# Tuning a nanobody against a HicB-like antitoxin

The target is a HicB-like antitoxin from Pseudomonadota, possibly a single domain of it: MRYAIVIERAGNNFSGYVPDLPGCVATGATVEETETELLSAIQFHLEGLREDGVAAPAAESIVEYVFVPAQPCAPGDAPQAARP

The starting binder is a 125-residue nanobody: DVQLVESGGGLVNPGGSLRLSCAASGRTFSELKFGWFRQAPGKEREFVVAILRSGKTLDAVSLEGRFTISRDNAKNTVYLQINSLRPEDTAVYYCASFIKVSLYSFVTEETYDYWGQGTLVTVSS

Predicted structure:
Amino acid sequence: MRYAIVIERAGNNFSGYVPDLPGCVATGATVEETETELLSAIQFHLEGLREDGVAAPAAESIVEYVFVPAQPCAPGDAPQAARP
Amino acid sequence: DVQLVESGGGLVNPGGSLRLSCAASGRTFSELKFGWFRQAPGKEREFVVAILRSGKTLDAVSLEGRFTISRDNAKNTVYLQINSLRPEDTAVYYCASFIKVSLYSFVTEETYDYWGQGTLVTVSS
Repeated sequence: MRYAIVIERAGNNFSGYVPDLPGCVATGATVEETETELLSAIQFHLEGLREDGVAAPAAESIVEYVFVPAQPCAPGDAPQAARP
Repeated sequence: DVQLVESGGGLVNPGGSLRLSCAASGRTFSELKFGWFRQAPGKEREFVVAILRSGKTLDAVSLEGRFTISRDNAKNTVYLQINSLRPEDTAVYYCASFIKVSLYSFVTEETYDYWGQGTLVTVSS
């Protein structure tokens, strides 16, 4: 079973969360450490749900990157001339 | 309803070890899940470690594995073993408990329904 994870830069370290498991979070000094800690947190969270007889949420989230076209420059910025 | 009483705090030298105890009463001990939090002077209370009924644990990675939670169902007691003590470990340590998993993170206070009064650990500088 695979749960999506999201890892964010948080000042001098990283934090991660699991979209399909609300409240399942971890931190780490590197992305790799944060992934390892998230795995531990996921296993802990799932065991807690199992102990309470609660079905684990389905692993349904899909994380995607989308292209966002360039945004207009702020007022006062000099635009770069495009060449013909 | 659930009462938690911490003990075992005190003054320790850097590099030393200490074991805190948390006696639980008011409910069947095997139904309870536990965590330890700490609050250093002038700081917010922070998560240290948690344990489920099965004995599975989760600890704060920033503490580098120096903190180990355990439970003894026969004695209705939860322990926190603290090794390689550092001056920054000086804090009031709180035992906390909950019964059912919630939508909150296990590292947040909102997950825990019952709290002890705390025991002070002072690591000399």

The site combines a helical face of the target, running from Glu33 to Asp52, with the strand at Val25 to Thr27 and the loop at Pro22 and Gly23. Nanobody numbering is sequential, not an antibody scheme.

All structures and binding effects here are model predictions, not experimental measurements. Each candidate makes its nanobody replacements on the incumbent, the best design so far, and is compared with it.

## 1. Do p.Leu52Asn and p.Arg53Asn do anything to binding?

Yes, they are predicted to weaken it greatly. In the incumbent's CDR2, Leu52 rests against target Phe44, Glu47 and Gly48, while Arg53 forms salt bridges with target Glu51 and Asp52. The candidate has no reliable pose. Asparagine offers neither a greasy surface nor a positive charge, so either loss could be responsible.

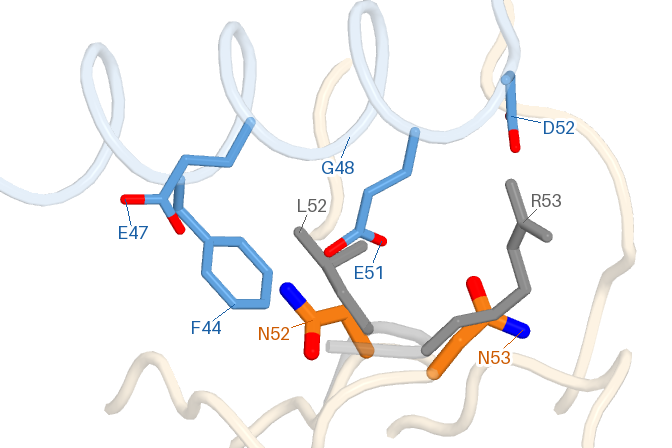
The p.Leu52Asn and p.Arg53Asn replacements, old side chains in gray and new in orange, with target Phe44, Glu47, Gly48, Glu51 and Asp52 in blue. Each close-up shows one of several predicted models, with close polar atoms joined by dashes; only those that persist from model to model count as bonds in the text.

## 2. Should p.Leu52Phe and p.Asp59Glu go into affinity maturation?

No, they seem to undermine predicted binding badly, and the model cannot place the nanobody with confidence. Phenylalanine may be too bulky for Leu52's spot on the helix. Also in CDR2, Asp59 lies near the like-charged target Glu37, and glutamate keeps that charge.

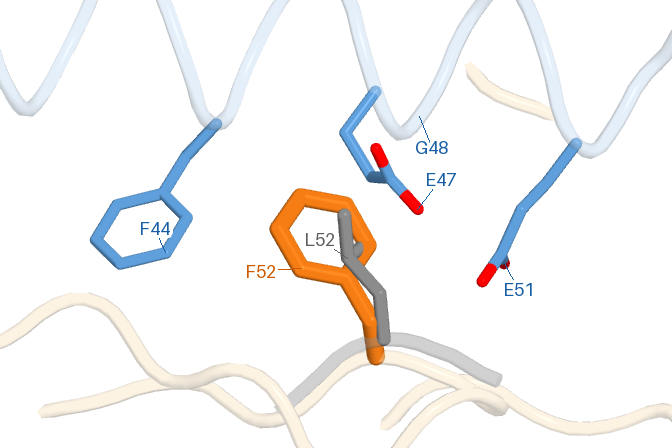
The p.Leu52Phe replacement beside target Phe44, Glu47, Gly48 and Glu51.

## 3. Is the p.Arg53His, p.Val101Arg candidate predicted to be the better binder?

No, it is predicted to be worse, and its pose is uncertain. Histidine, shorter and mostly neutral, is probably a poor substitute for Arg53 beside the target's acids. In CDR3, arginine puts a long, charged chain where Val101 nestles against target Gly48, Leu49 and Asp52.

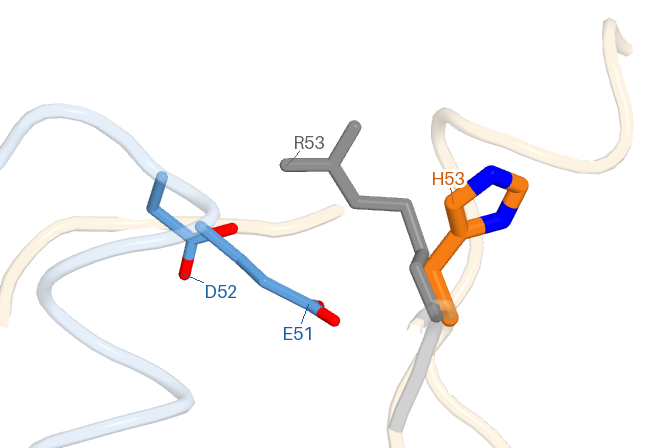
The p.Arg53His replacement near target Glu51 and Asp52.

## 4. Which binds more tightly, the incumbent or the p.Leu52Trp, p.Phe106Met candidate?

The incumbent, by a wide predicted margin. Tryptophan adds still more bulk at position 52, and methionine removes the CDR3 ring that lies against target Phe44 and His45. No convincing pose emerges, perhaps because both replacements disturb the fit around target Phe44.

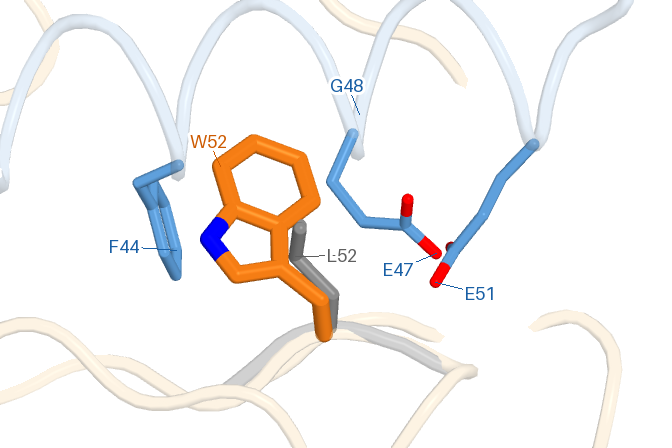
The p.Leu52Trp replacement, laid onto the earlier design's pose, with target Phe44, Glu47, Gly48 and Glu51.

## 5. Briefly: p.Lys33Asn with p.Lys100His, and binding?

Predicted binding is severely impaired, with no dependable pose. Lys33 in CDR1 forms a salt bridge with target Asp52, which Lys100 in CDR3 only grazes. Removing both positive charges probably makes the nanobody a poorer match for this acidic end of the helix.

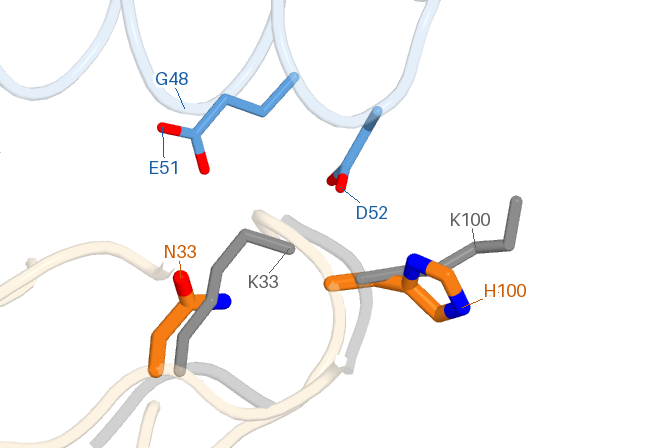
The p.Lys33Asn and p.Lys100His replacements near target Gly48, Glu51 and Asp52.

## 6. Do p.Ser102Phe and p.Ser105Phe change binding at all?

Not really, the predicted effect is about neutral. In CDR3, Ser102 brushes target His45, whereas Phe102 finds no lasting contact. Phe105 trades serine's hydrogen bond to the target Gly23 backbone for packing against Pro22 and Gly23.

The nanobody's Tyr104 also gains contacts with target His45, Leu49 and Asp52, while its Val101 lets go of target Gly48, Leu49 and Asp52. Gains and losses apparently cancel, and neither replacement is kept.

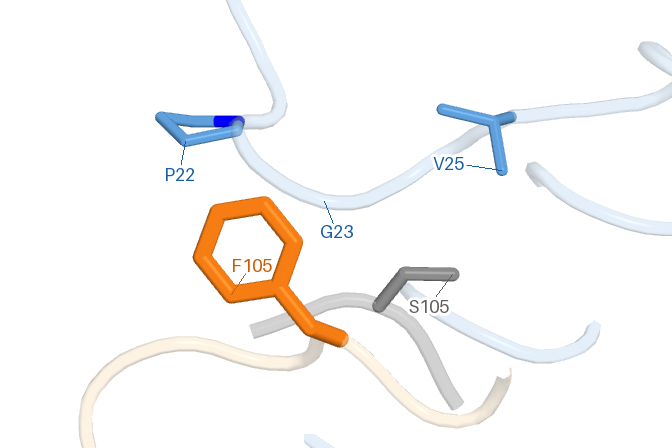
The p.Ser105Phe replacement beside target Pro22, Gly23 and Val25.

## 7. Should p.Ala50Glu and p.Phe106Ser be taken forward?

No, expected binding falls steeply and no clear pose remains. Ala50 in CDR2 and Phe106 both touch target Phe44. Glutamate brings a charge to that nonpolar ring and serine strips away packing surface, so both are plausible culprits.

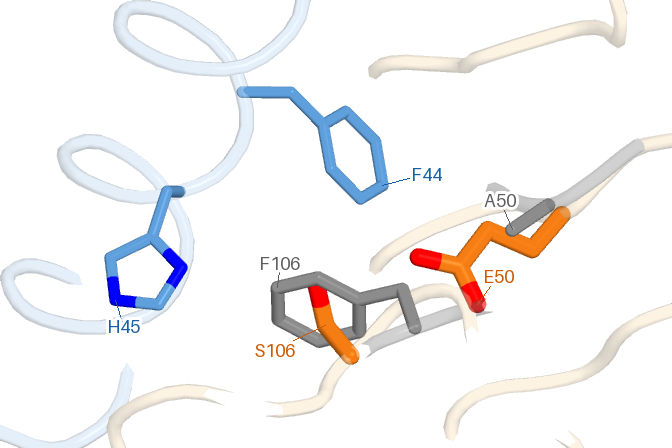
The p.Ala50Glu and p.Phe106Ser replacements near target Phe44 and His45.

## 8. Is the p.Lys33Glu, p.Ala50Gly candidate the stronger binder?

No, it is predicted to be far weaker and cannot be placed reliably. Reversing the charge at position 33 likely turns attraction to target Asp52 into repulsion. Glycine also removes the methyl group that meets target Phe44.

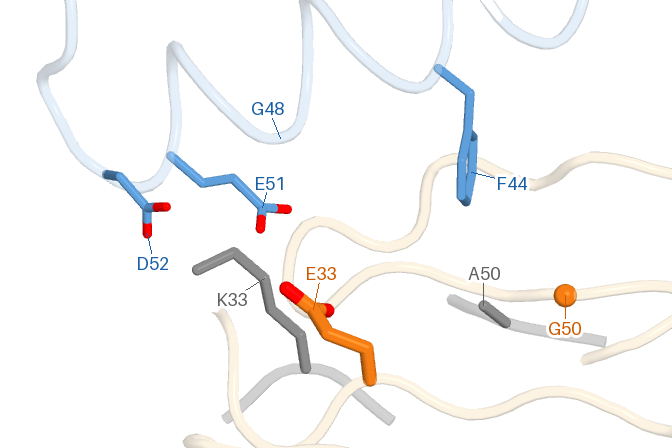
The p.Lys33Glu and p.Ala50Gly replacements with target Phe44, Gly48, Glu51 and Asp52.

## 9. Between the incumbent and the p.Lys33Thr, p.Leu58Phe candidate, which binds more tightly?

The incumbent is predicted to, by a long way. Threonine cannot reproduce Lys33's salt bridge. In CDR2, Leu58 sits against target Ala41 and Phe44, where a rigid ring may fit less well, although the candidate's pose is too uncertain to show this.

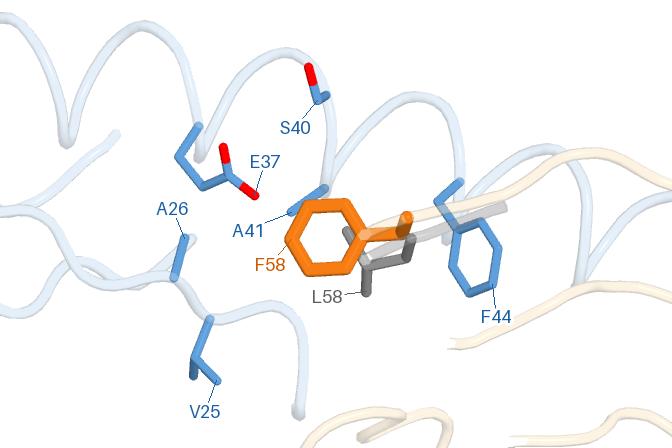
The p.Leu58Phe replacement among target Val25, Ala26, Ala41 and Phe44.

## 10. In short: p.Lys33Val with p.Ser102Ala, and binding?

A large predicted drop, with no settled pose. Ser102 hardly contacts the target, so suspicion falls mainly on valine, which is short and has no charge to offer target Asp52.

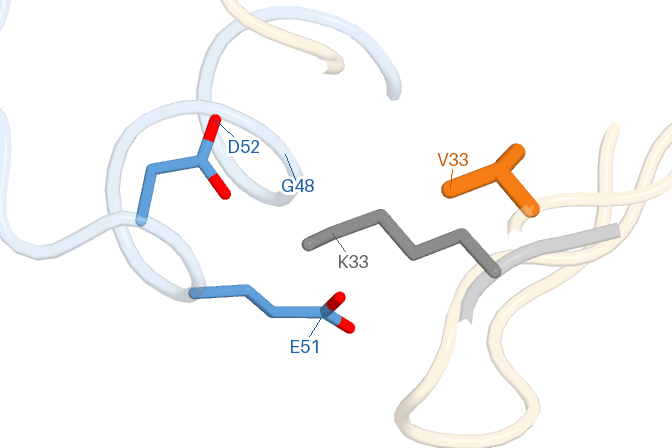
The p.Lys33Val replacement near target Gly48, Glu51 and Asp52.

## 11. Do p.Lys33Arg and p.Leu58Arg do anything to binding?

Yes, they are predicted to strengthen it. Where lysine pairs with target Asp52 alone, Arg33 also reaches Glu51 and hydrogen-bonds to the Gly48 backbone. Arg58 preserves leucine's packing on target Ala41 and Phe44 and adds a hydrogen bond to the Val25 backbone. The nanobody's Asp59 is also no longer close to target Glu37.

Arginine's hydrocarbon stem and broad, hydrogen-bonding tip seem to suit both spots, though the credit cannot be divided. This candidate becomes the incumbent.

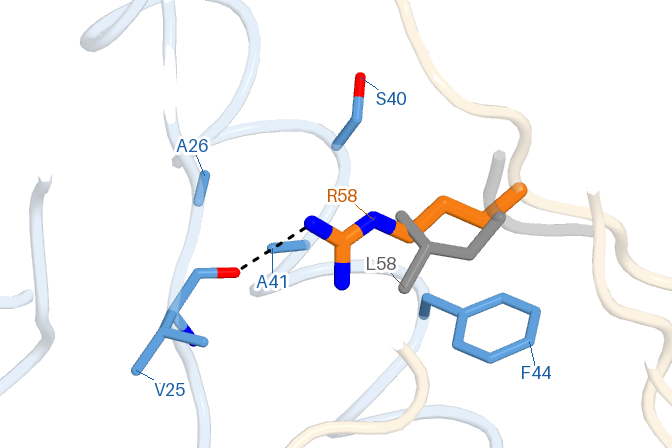
The p.Leu58Arg replacement among target Val25, Ala26, Ala41 and Phe44.

## 12. Do p.Ala50Arg and p.Ser54Pro belong in affinity maturation?

No, they seem to cut predicted binding sharply, leaving the pose unresolved. Arginine probably overfills alanine's space beside target Phe44. Ser54 in CDR2 hydrogen-bonds to target Glu47 and Glu51, using its backbone as well for Glu51, and proline has neither a hydroxyl nor a backbone NH to donate.

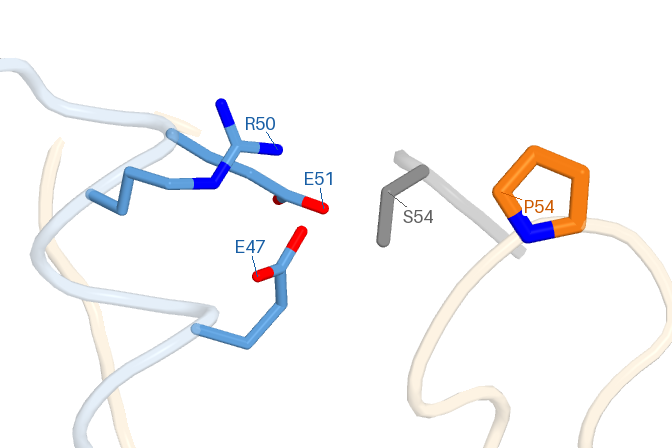
The p.Ser54Pro replacement, laid onto the earlier design's pose, with target Glu47, Arg50 and Glu51.

## 13. Is the p.Leu103Gly, p.Val107Ile candidate predicted to be the better binder?

Yes, it is predicted to be better. In CDR3, Val107 only skims target Val25, while the slightly larger isoleucine packs against it. Gly103 gives up Leu103's backbone hydrogen bond with target Gly23 and just brushes Pro22 and Gly23. The added nonpolar contact may outweigh that loss, but neither replacement is tested alone. Both join the incumbent.

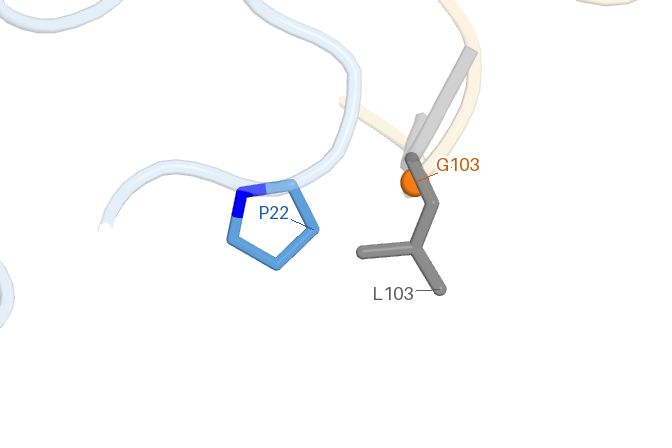
The p.Leu103Gly replacement beside target Pro22.

## 14. Which holds the target more tightly, the incumbent or the p.Arg33Pro, p.Phe106Glu candidate?

The incumbent, and the predicted gap is large. Pro33 loses arginine's salt bridges and makes no stable contact. Glu106 leaves target Phe44 and His45 and merely grazes Gly23.

The nanobody shifts, apparently for want of these anchors. Its Arg58 now pairs with target Glu37, but its Ser54 loses the bond to target Glu47, and its Lys56 leaves target Gln43 and Phe44 and lies near the like-charged Arg50.

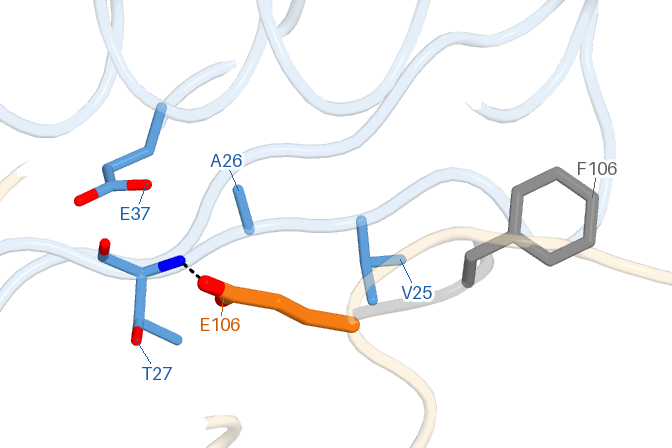
The p.Phe106Glu replacement, with the old binder laid onto the new pose, alongside target Val25, Ala26, Thr27 and Glu37.

## 15. Briefly: p.Ala50Leu with p.Arg53Gly, and binding?

Heavily impaired in the prediction, with no trustworthy pose. Leucine is nonpolar like alanine but may crowd target Phe44. Glycine removes the whole side chain that Arg53 presents to target Glu51 and Asp52.

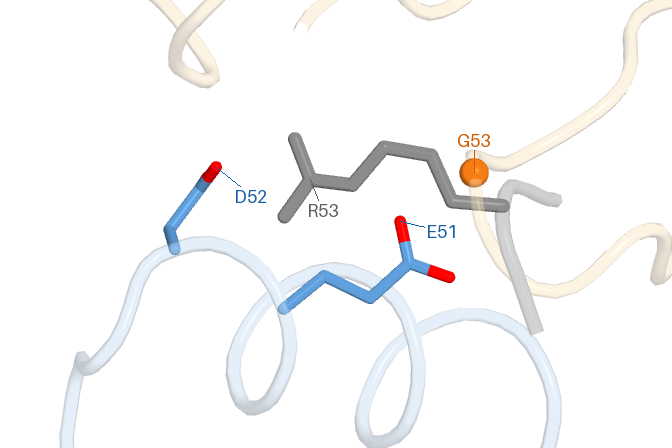
The p.Arg53Gly replacement near target Glu51 and Asp52.

## 16. Do p.Leu52Phe and p.Arg58Tyr affect binding?

Yes, they weaken modelled binding dramatically, and the pose is again uncertain. Rings replace both side chains beside target Phe44, where space may be limited. Tyrosine also lacks the arginine tip that likely supplies the hydrogen bond to target Val25.

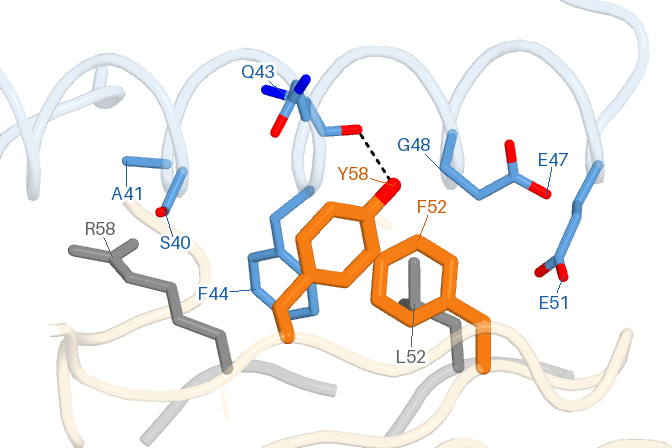
The p.Leu52Phe and p.Arg58Tyr replacements around target Ala41, Phe44, Glu47 and Gly48.

## 17. Should p.Tyr104Leu and p.Thr111Gly go into affinity maturation?

Yes, they seem to boost predicted binding, and both are carried into the incumbent. Their own CDR3 contacts do not explain why: position 104 only brushes target Gly23 before and after, and position 111 has no persistent contact. However, the nanobody's Gly103 gains a backbone hydrogen bond with target Gly23, suggesting that the loop settles more favorably.

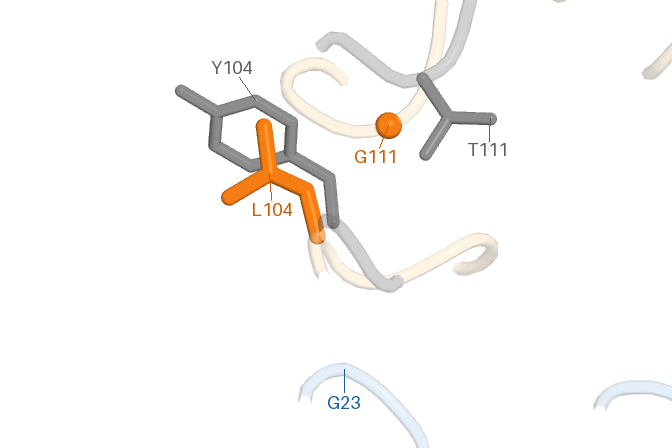
The p.Tyr104Leu and p.Thr111Gly replacements, with target Gly23.

## 18. Does the p.Arg33Tyr, p.Leu52Pro candidate come out as the better binder?

No, it is predicted to be much worse and yields no credible pose. Tyrosine cannot form Arg33's salt bridges with target Glu51 and Asp52. Proline shortens Leu52's reach toward the target helix and may distort CDR2.

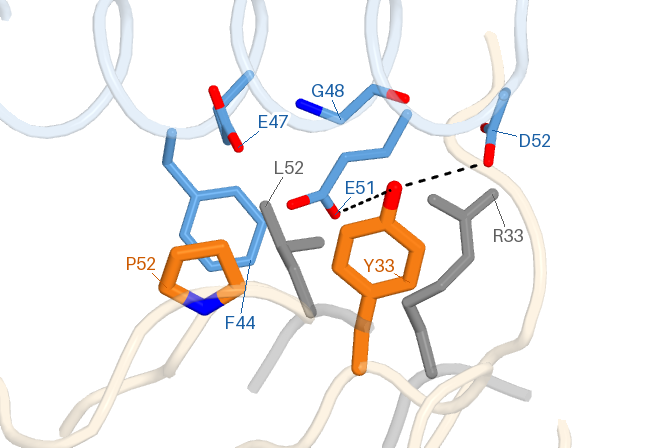
The p.Arg33Tyr and p.Leu52Pro replacements with target Phe44, Gly48, Glu51 and Asp52.

## 19. Compare the p.Leu52Phe, p.Phe106Leu candidate with the incumbent: which binds more tightly?

The incumbent is expected to bind far more tightly, and the candidate has no well-defined pose. Leucine and phenylalanine simply trade places around target Phe44, preserving overall hydrophobicity. That suggests shape matters here as well as greasiness.

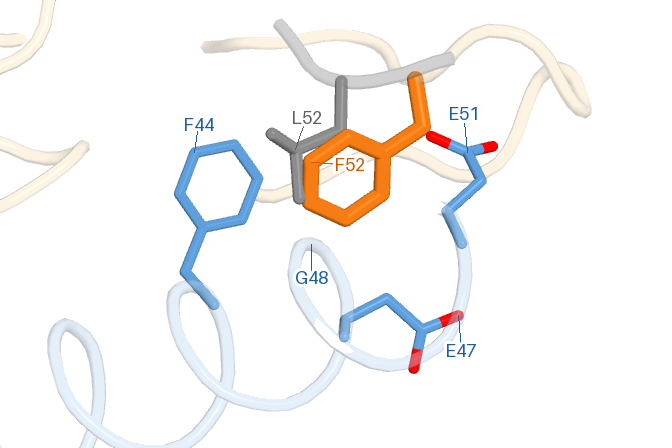
The p.Leu52Phe replacement beside target Phe44, Glu47, Gly48 and Glu51.

## What this target wants

The best design is candidate 17, which carries p.Lys33Arg, p.Leu58Arg, p.Leu103Gly, p.Tyr104Leu, p.Val107Ile and p.Thr111Gly. It has a confidently modelled interface and is predicted to bind far better than the start.

Its sequence is: DVQLVESGGGLVNPGGSLRLSCAASGRTFSELRFGWFRQAPGKEREFVVAILRSGKTRDAVSLEGRFTISRDNAKNTVYLQINSLRPEDTAVYYCASFIKVSGLSFITEEGYDYWGQGTLVTVSS

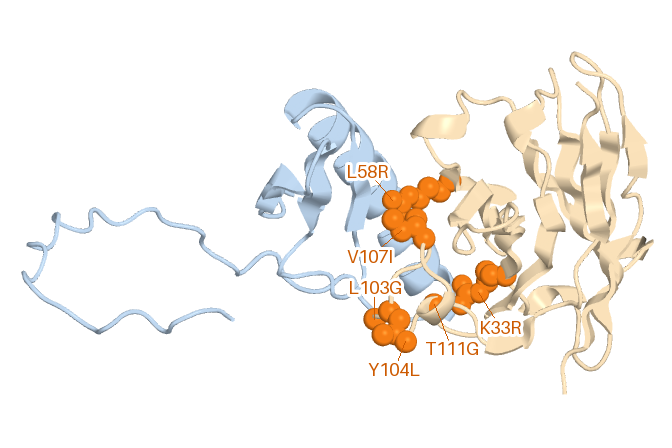
The final complex, with the target in pale blue, the nanobody in pale orange and side chains that differ from the start as orange spheres.

Because replacements come in pairs, the lesson at any one position is an inference. Around target Phe44, the predictions favor closely fitted nonpolar surfaces from the nanobody: a small Ala50, an aliphatic Leu52, an aromatic Phe106, and the stems of Lys56 and Arg58.

At target Glu47, Glu51 and Asp52, they favor positive charge and hydrogen-bond donors, supplied by the nanobody's Arg33, Arg53 and Ser54. Its Val101 covers the neighboring target Gly48 and Leu49.

Along the target's strand and loop, they favor Ile107 against Val25, with Arg58 and Gly103 hydrogen-bonding to the backbones of target Val25 and Gly23, respectively. CDR3 positions 102 to 105 appear the most forgiving.

The predictions argue against neutral or acidic residues at nanobody position 33, rings at 52 or 58, proline at 52 or 54, and giving up Ala50, Arg53 or Phe106.